User: The target is bacterial bL9, a protein of the large ribosomal subunit. Where does this minibinder sit on it?

Target sequence: MKVILKENIEKLGFKDEIVDVKNGFARNFLIPKNKAVIATENAIKVLNENLRQQESKLKEEIENANKTLEELSKLNIVIKSKLQEDGKKLFGSISSKQLVDEIGKHGIEIDRKFVKLNSVKEIGSYTAEIRLHRKVNCSLEFKVVSDKN

Starting binder: SSEVADALERLLRDNPDAAEKIRDSLEDFRDGIRKKFGKNPTFEQAEDYIRNDPGMSAFVKVLFKEYGVKLTDEEVADEIAEEYAKYILAEQ

Backbone model:
């Protein structure tokens, strides 16, 4: 089912984004709570007209997001963490908060609600999916290493 | 995965409203998997389909938050996909 988001929804999308979701999720949570509306032809026409009226604001937002994307592409992110006794596994998973905090040390603020990580339980190299804006996405590579070396 | 398995089983057993919403979600994924892979999907096909669904993490977070179940962001993506695949294939 396609829906238009009425607000930013963590891990799903931004306000005014059209997303494809499972029918039960839409019927049981998004629509009853006014977090989304069904993306009918008329709803999409109304959305597009509203976006057209905001064109200069949206252009500025996209330009700022692209500047942030360029800054992110220059980073070499390394997260240090403690290993369990077996020397292979971390004490816990690396969280999106830890990644966002590490990015923040380089002067870049990211909304962790739009950072997607797969489970990170060992040292190695990983990729996080970061959405900076409805129209601007980034894949950020980072490394997880032991904090003893 | 034992914490995720325990949470799902407890909601399915003890909360009729949560159980209905979980069964709706399981049916949605079962229908999508059957449409893509046919009658006899492998466990890996089912798990990958669920893990790669763009709304799966948001759905599970909202569901568990509503019923007082807390999981890490990482557990939602990997462990729920595994448990859903188990439920779907067990119903064959």
């Amino acid at each position: 089912m396609k829906v238009i988001l009425k607000e930013n929804i963590e891990k799903l999308g931004f306000k005014d984004e059209i997303v494809d979701v499972k029918n039960g999720f839409a019927r049981n949570f998004l629509i009853p709570k006014n977090k989304a509306v069904i993306a009918t032809e008329n709803a999409i026409k109304v959305l597009n007209e509203n976006l057209r009226q905001q064109e200069s604001k949206l252009k500025e937002e996209i330009e700022n997001a692209n500047k942030t994307l360029e800054e992110l592409s220059k980073l070499n992110i390394v997260i240090k963490s403690k290993l369990q006794e077996d020397g292979k596994k971390l004490f816990g998973s690396i969280s999106s908060k830890q990644l966002v905090d590490e990015i923040g040390k380089h002067g870049i603020e990211i909304d962790r609600k739009f950072v997607k990580l797969n489970s990170v339980k060992e040292i190695g190299s990983y990729t996080a999916e970061i959405r900076l804006h409805r129209k601007v996405n980034c894949s950020l590579e980072f490394k997880v290493v032991s904090d003893k070396n | 995965s034992s914490e995720v398995a325990d949470a799902l089983e407890r909601l399915l057993r003890d909360n009729p409203d949560a159980a209905e919403k979980i069964r709706d979600s399981l049916e949605d994924f079962r229908d999508g998997i059957r449409k893509k892979f046919g009658k006899n999907p492998t466990f890996e096909q089912a798990e990958d389909y669920i893990r790669n669904d763009p709304g799966m993490s948001a759905f599970v977070k909202v569901l568990f938050k509503e019923y007082g179940v807390k999981l890490t962001d990482e557990e939602v993506a990997d462990e729920i996909a595994e448990e859903y695949a188990k439920y779907i294939l067990a119903e064959q």

Advisor: All structures and binding outcomes here come from computational prediction, with nothing measured. The site centres on the target's Phe25 and Phe29, which binder helix 4 covers. Around them lie the target's Glu10, Lys11, Lys22 and Asn28, while binder helix 5 reaches a target loop bearing Ser119 and Lys121.

User: What does mutating the binder's glutamate 75 to aspartate do?

Advisor: Predicted binding is greatly improved. Glu75, in a binder loop, has no steady partner, whereas Asp75 rests against the target's Ser95 and Ser96 and hydrogen bonds to both the side chain and backbone of Ser96. The charge is the same, so the shorter side chain probably places it better. This candidate becomes the working design.

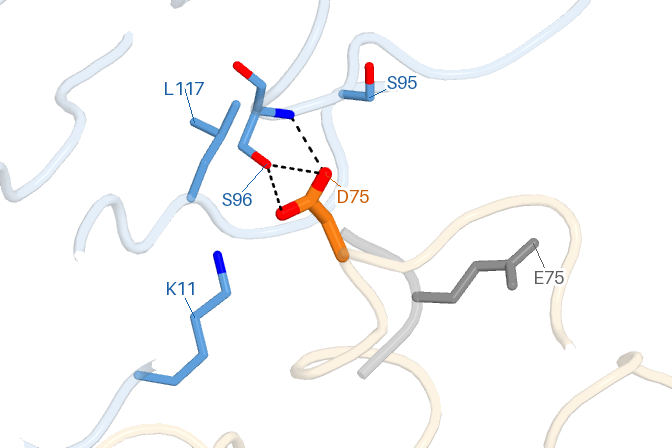
Glutamate 75 to aspartate, with the old binder overlaid on the new pose: old side chain gray, new one orange, and target Lys11, Ser95, Ser96 and Leu117 blue. These views use one predicted model apiece and draw its polar contacts as dashes; the discussion ignores those that don't recur across predictions.

User: What about aspartate 53 to alanine with lysine 61 to glutamine?

Advisor: Together they sharply reduce predicted binding. The binder adopts a different pose, position 53 leaves the target's Lys22, and Gln61 lacks the salt bridge Lys61 makes to the target's Glu10. Each mutation removes a charge that complements the target, so either could be responsible.

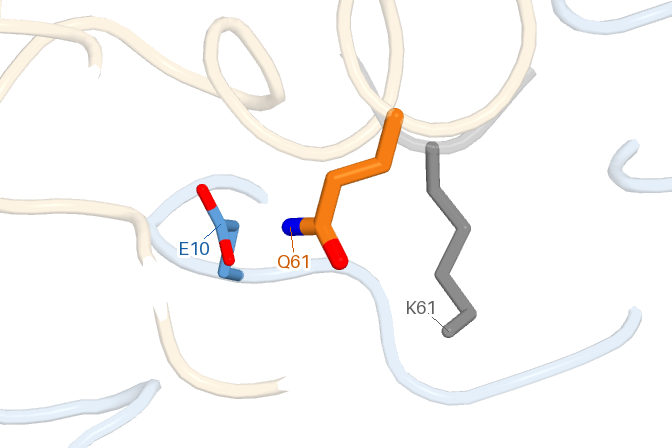
Lysine 61 to glutamine near target Glu10, with the old binder overlaid on the new pose.

User: And aspartate 53 to tyrosine?

Advisor: Predicted binding is greatly reduced. Asp53 only grazes the target's Lys22, and Tyr53 brushes the target's Glu10, Lys11 and Lys22 in a different pose. So light a contact hardly explains the loss, though a negative charge near that lysine may help orient the binder.

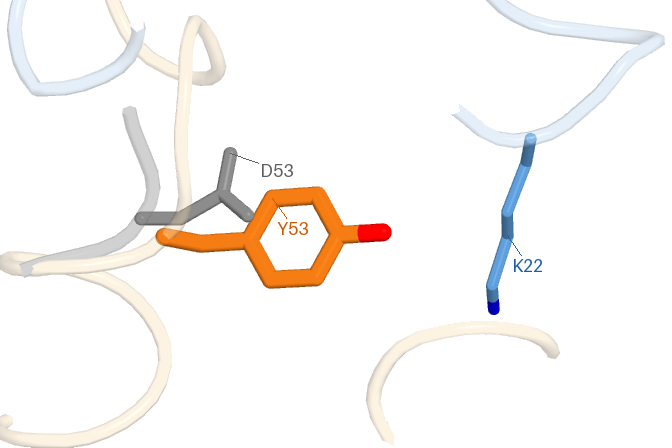
Aspartate 53 to tyrosine near target Lys22, with the old binder overlaid on the new pose.

User: How about glutamate 20 to arginine with aspartate 73 to asparagine?

Advisor: This pair improves predicted binding. Glu20 has no lasting contact, but Arg20 hydrogen bonds to the target's Asn28. Asn73 keeps aspartate's hydrogen bond to the target's Ser93, adds bonds to the target backbone at Ser93 and Ile94, and touches Ser95. An amide can donate hydrogen bonds where a carboxylate cannot, which may suit this loop. The binder's Asp75 also gains a salt bridge to the target's Lys11. The credit cannot be divided, and both mutations join the working design.

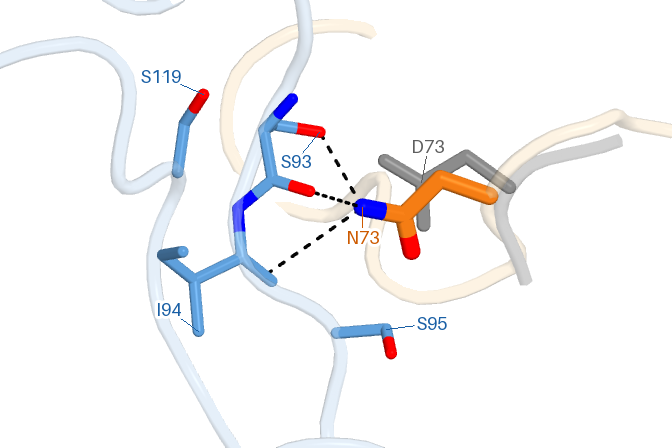
Aspartate 73 to asparagine beside target Ser93, Ile94 and Ser95.

User: What happens with phenylalanine 59 to tyrosine?

Advisor: Predicted binding is strongly reduced. Tyr59 still lies against the target's Phe25 and Phe29 and also reaches Gly24, but contacts fade elsewhere, including binder Lys21 with target Phe29 and binder Ala58 with target Leu12. The added hydroxyl may disturb the surrounding fit.

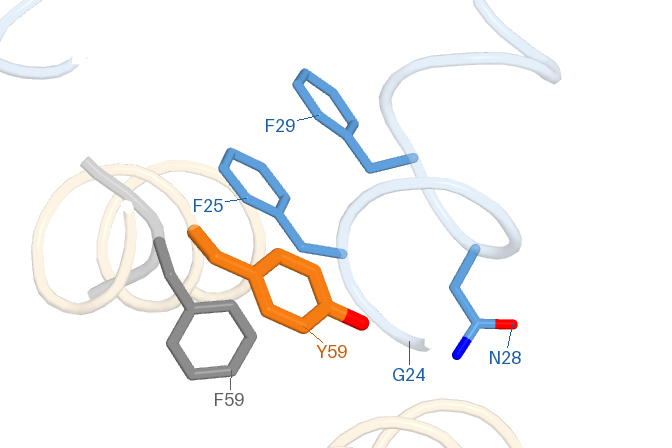
Phenylalanine 59 to tyrosine among target Gly24, Phe25, Asn28 and Phe29.

User: And aspartate 24 to tyrosine with aspartate 75 to methionine?

Advisor: Predicted binding is greatly reduced, and the binder cannot be placed reliably. In the working design, Asp24 hydrogen bonds to the target's Asn28, and Asp75 engages the target's Lys11 and Ser96. Bulky, uncharged replacements plausibly disrupt these polar contacts.

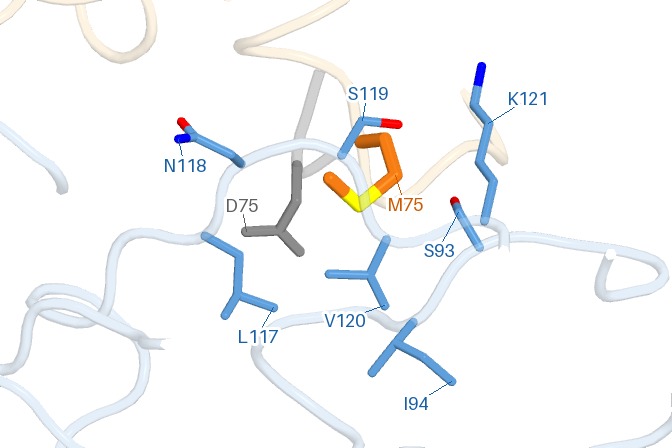
Aspartate 75 to methionine, overlaid on the earlier pose near target Ser93, Ile94, Leu117 and Ser119.

User: What about aspartate 75 to valine with aspartate 78 to tyrosine?

Advisor: The result is a large reduction in predicted binding. The pose shifts and neither new residue holds a contact, whereas Asp75 engages the target's Lys11 and Ser96, and Asp78 its Asn118 and Ser119. Valine's side chain offers neither charge nor hydrogen bonds, a likely part of the cost.

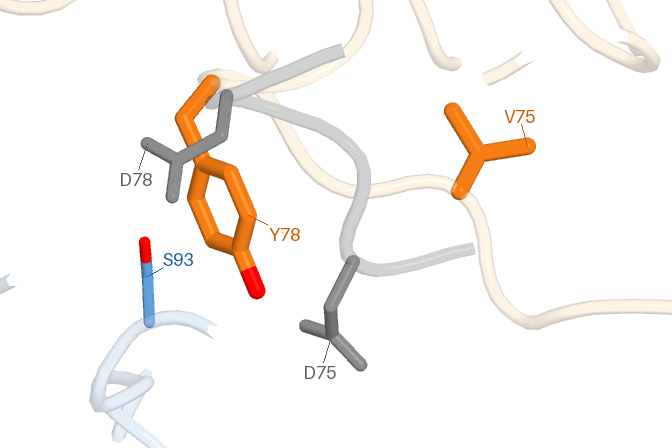
Aspartate 75 to valine and aspartate 78 to tyrosine with target Ser93, the old binder overlaid on the new pose.

User: How does aspartate 53 to asparagine fare?

Advisor: It greatly reduces predicted binding, leaving no trustworthy pose. Asparagine is about the size of aspartate but neutral, which suggests that the charge near the target's Lys22 matters more than the faint contact implies.

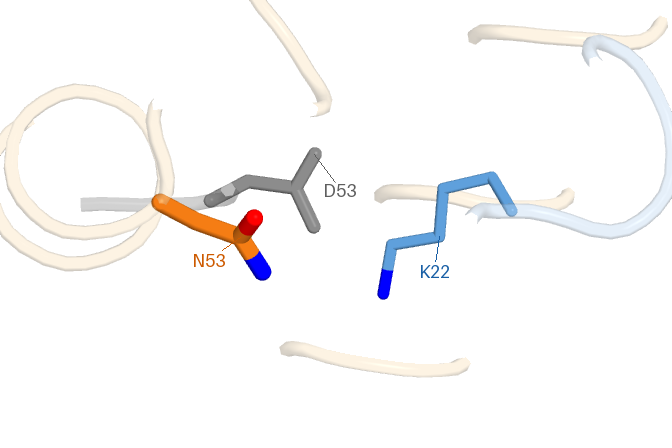
Aspartate 53 to asparagine, overlaid on the earlier pose near target Lys22.

User: And aspartate 78 to alanine?

Advisor: Predicted binding is essentially unchanged. Asp78 sits against the target's Asn118 and Ser119 and hydrogen bonds to the Ser119 backbone, while Ala78 merely brushes Ser119. That bond appears dispensable, but with no gain, the working design keeps aspartate.

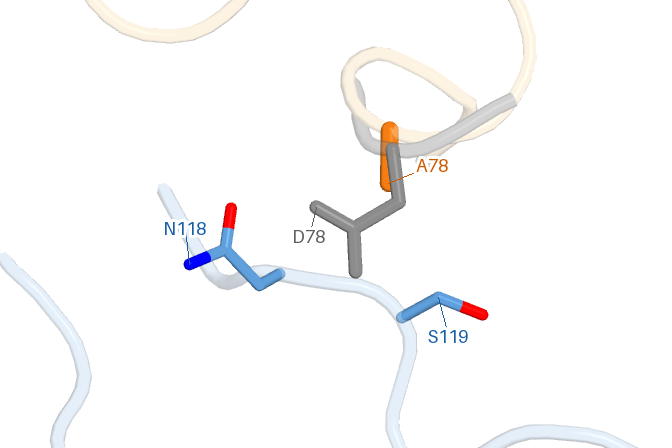
Aspartate 78 to alanine beside target Asn118 and Ser119.

User: What about valine 62 to tyrosine with aspartate 75 to glutamine?

Advisor: Predicted binding is reduced. Tyr62 keeps valine's contacts with the target's Phe25 and Phe29 and adds Lys35, but Gln75 loses everything Asp75 holds. The longer, neutral glutamine is the likelier cause, although the binder's Ala58 also loses contacts and the tyrosine may contribute.

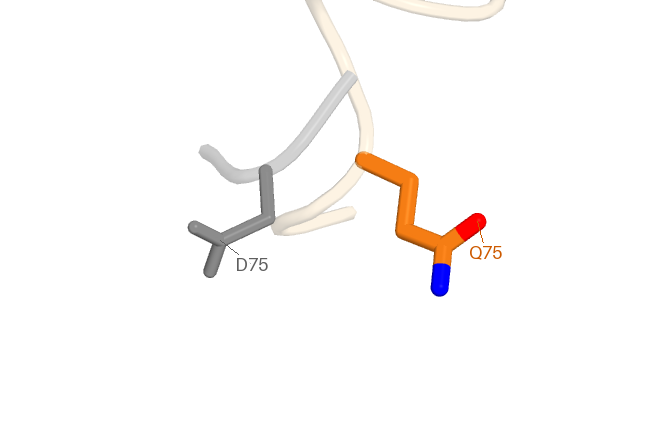
Aspartate 75 to glutamine, with the old binder overlaid on the new pose and no target residue close enough to draw.

User: And alanine 58 to isoleucine with valine 62 to glutamate?

Advisor: This candidate has reduced predicted binding. The pose shifts: position 58 trades the target's Lys11 and Leu12 for Phe29, position 62 leaves the target's Phe25, and the salt bridge from binder Lys61 to target Glu10 breaks. Added bulk, or a charge against aromatic rings, may displace helix 4.

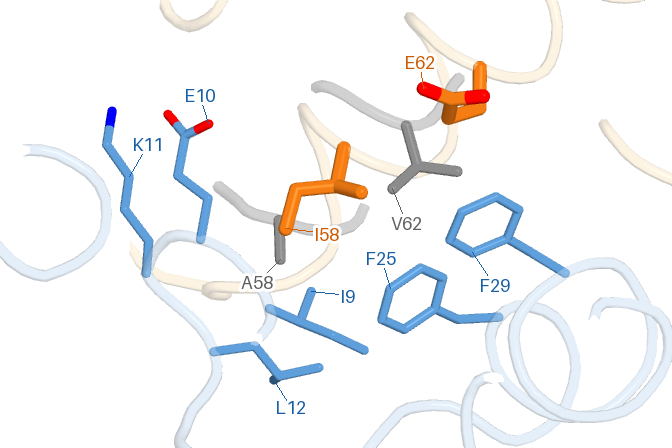
Alanine 58 to isoleucine and valine 62 to glutamate near target Glu10, Lys11, Leu12, Phe25 and Phe29.

User: What does serine 57 to glutamate with phenylalanine 59 to tyrosine do?

Advisor: Predicted binding is improved. Ser57 scarcely reaches the target's Lys11, whereas Glu57 lies against it with a complementary charge. Tyr59 gives up the target's Phe29, touches Gly24 and Phe25, and hydrogen bonds to Asn28, which the binder's Arg20 and Lys21 release. Since the tyrosine alone fares far worse, Glu57 makes the difference here, perhaps by seating the helix so the hydroxyl finds a partner. Its effect without Tyr59 is unknown. Both mutations enter the working design.

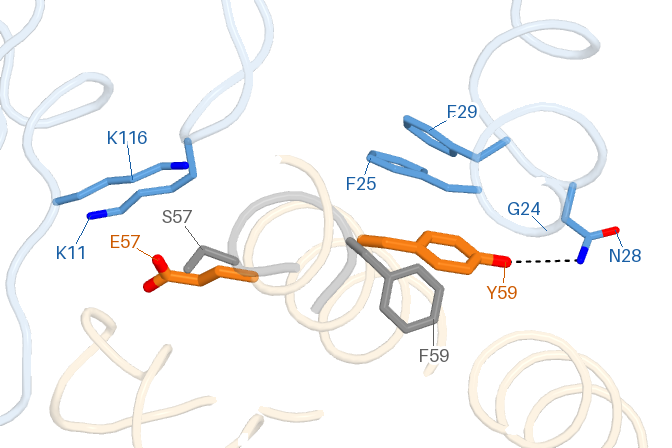
Serine 57 to glutamate and phenylalanine 59 to tyrosine near target Lys11, Gly24, Phe25, Asn28 and Phe29.

User: How about arginine 51 to asparagine?

Advisor: Predicted binding stays about the same. Arg51 skims the target's Asn118, while Asn51 hydrogen bonds to the target's Lys116. Binder Asp75 slips from target Ser95, possibly offsetting the gain. The working design keeps arginine.

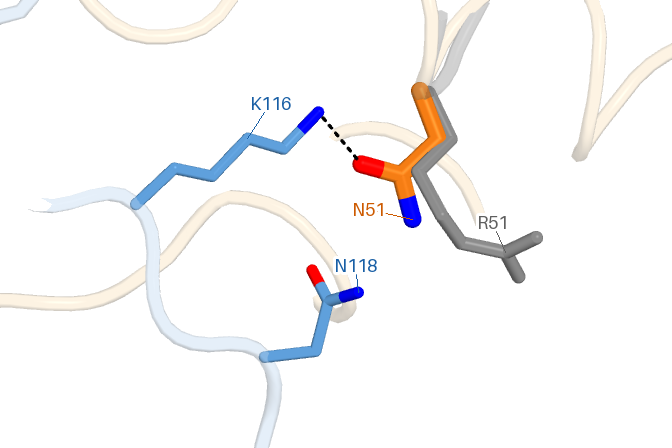
Arginine 51 to asparagine beside target Lys116 and Asn118.

User: And aspartate 28 to glycine with tyrosine 49 to phenylalanine?

Advisor: They greatly reduce predicted binding. Both original residues rest against the target's Lys22, with Tyr49 hydrogen bonding to it and Asp28 to the target's Gly24 backbone. Gly28 hardly reaches the lysine, and Phe49, lacking the hydroxyl, loses contact. Dismantling this polar cradle probably explains the drop, though glycine may also loosen binder helix 2.

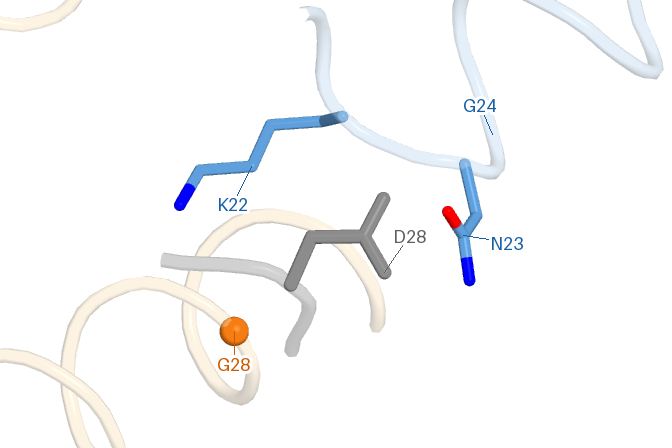
Aspartate 28 to glycine beside target Lys22, Asn23 and Gly24.

User: What about glutamate 57 to aspartate with alanine 58 to serine?

Advisor: Predicted binding is sharply reduced. Asp57 only grazes the target's Lys11, suggesting that it lacks glutamate's reach. Ser58 stays on the target's Phe25 but swaps Lys11 for a hydrogen bond to the Glu10 backbone, and the binder's Lys61 loses its salt bridge there. Either mutation may contribute.

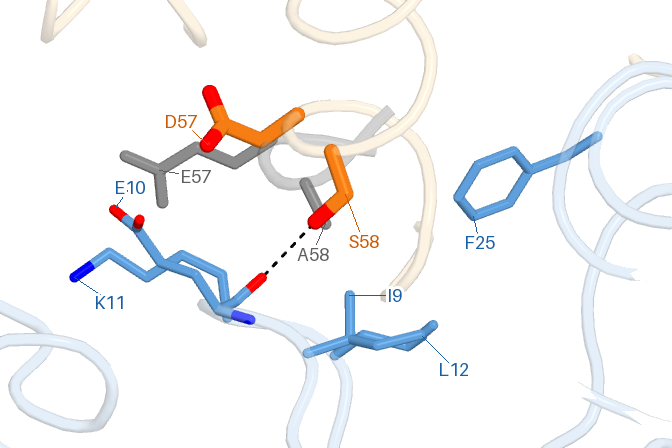
Glutamate 57 to aspartate and alanine 58 to serine near target Glu10, Lys11 and Phe25.

User: And aspartate 78 to glutamate with glutamate 79 to isoleucine?

Advisor: A large reduction in predicted binding follows. Glu78 leaves the target's Asn118 and Ser119 and takes over Glu79's salt bridge to the target's Lys121, while Ile79 finds no steady partner. Binder Asn73 also loses its hydrogen bond to target Ser93, so moving the bridge may unsettle the nearby loop.

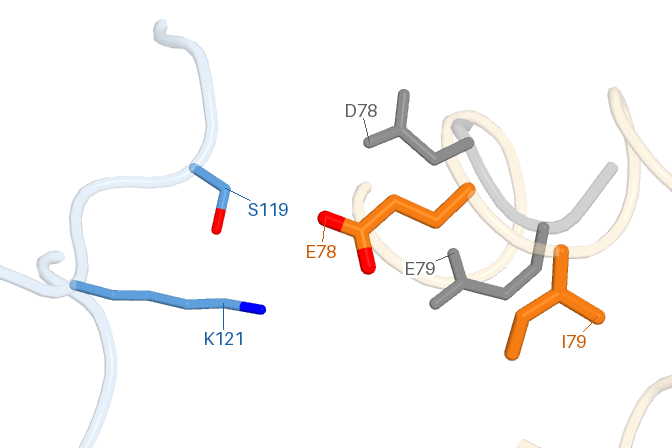
Aspartate 78 to glutamate and glutamate 79 to isoleucine near target Ser119 and Lys121, the old binder overlaid on the new pose.

User: How does aspartate 53 to glutamine with tyrosine 59 to isoleucine fare?

Advisor: Predicted binding is greatly reduced, and no dependable pose emerges. Glutamine removes the charge beside the target's Lys22, and isoleucine removes the ring and hydroxyl that meet the target's Phe25 and Asn28. Both losses are plausible causes.

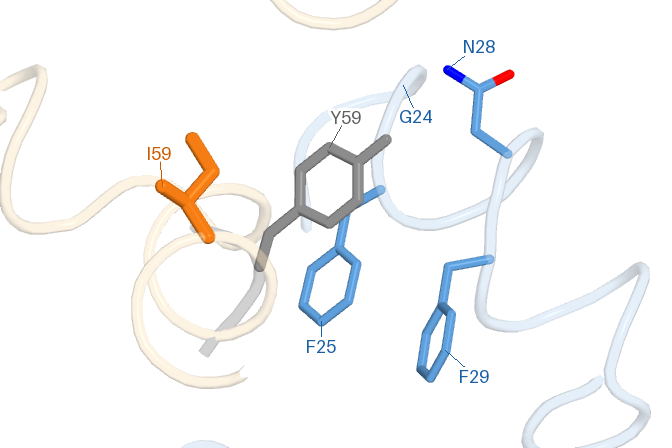
Tyrosine 59 to isoleucine, overlaid on the earlier pose near target Gly24, Phe25, Asn28 and Phe29.

User: Which design is best overall?

Advisor: It is the working design carrying glutamate 20 to arginine, serine 57 to glutamate, phenylalanine 59 to tyrosine, aspartate 73 to asparagine and glutamate 75 to aspartate. Its predicted binding is greatly improved over the start, and its interface is modelled with confidence.

Its sequence: SSEVADALERLLRDNPDAARKIRDSLEDFRDGIRKKFGKNPTFEQAEDYIRNDPGMEAYVKVLFKEYGVKLTNEDVADEIAEEYAKYILAEQ

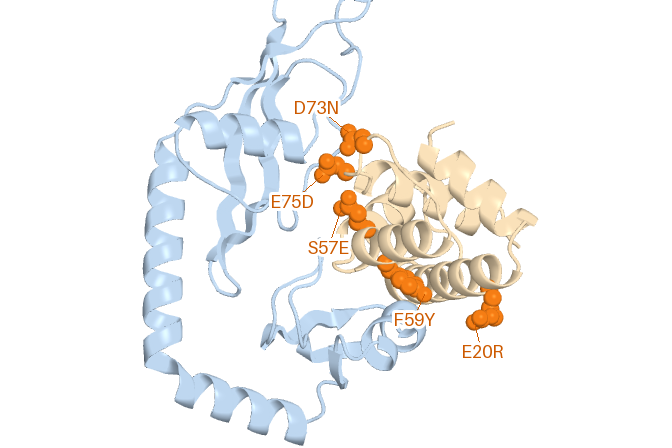
The whole final complex, with the target pale blue, the binder pale orange and the side chains that differ from the start as orange spheres.

User: What does this target want from a binder?

Advisor: The predictions favor a compact nonpolar centre ringed by well-placed polar groups. The binder's Ala58 and Val62 cover the target's Phe25 and Phe29 beside an aromatic residue at binder position 59, where tyrosine is favored only alongside Glu57, which reaches the target's Lys11.

Around that centre, they favor a short acid at binder position 75 for the target's Ser96 and Lys11, and the binder's Asp53, Asp28 and Tyr49 around the target's Lys22. Evidence from paired mutations also supports the binder's Asn73, Lys61 and Glu79, facing the target's Ser93, Glu10 and Lys121 respectively. The binder tolerates asparagine at 51 and alanine at 78.

The predictions argue against neutralizing Asp53 or replacing Asp75 and, less directly, against bulky or polar residues at binder positions 58 and 62. Side-chain length has to suit each spot: the best design uses aspartate at 75 but glutamate at 57.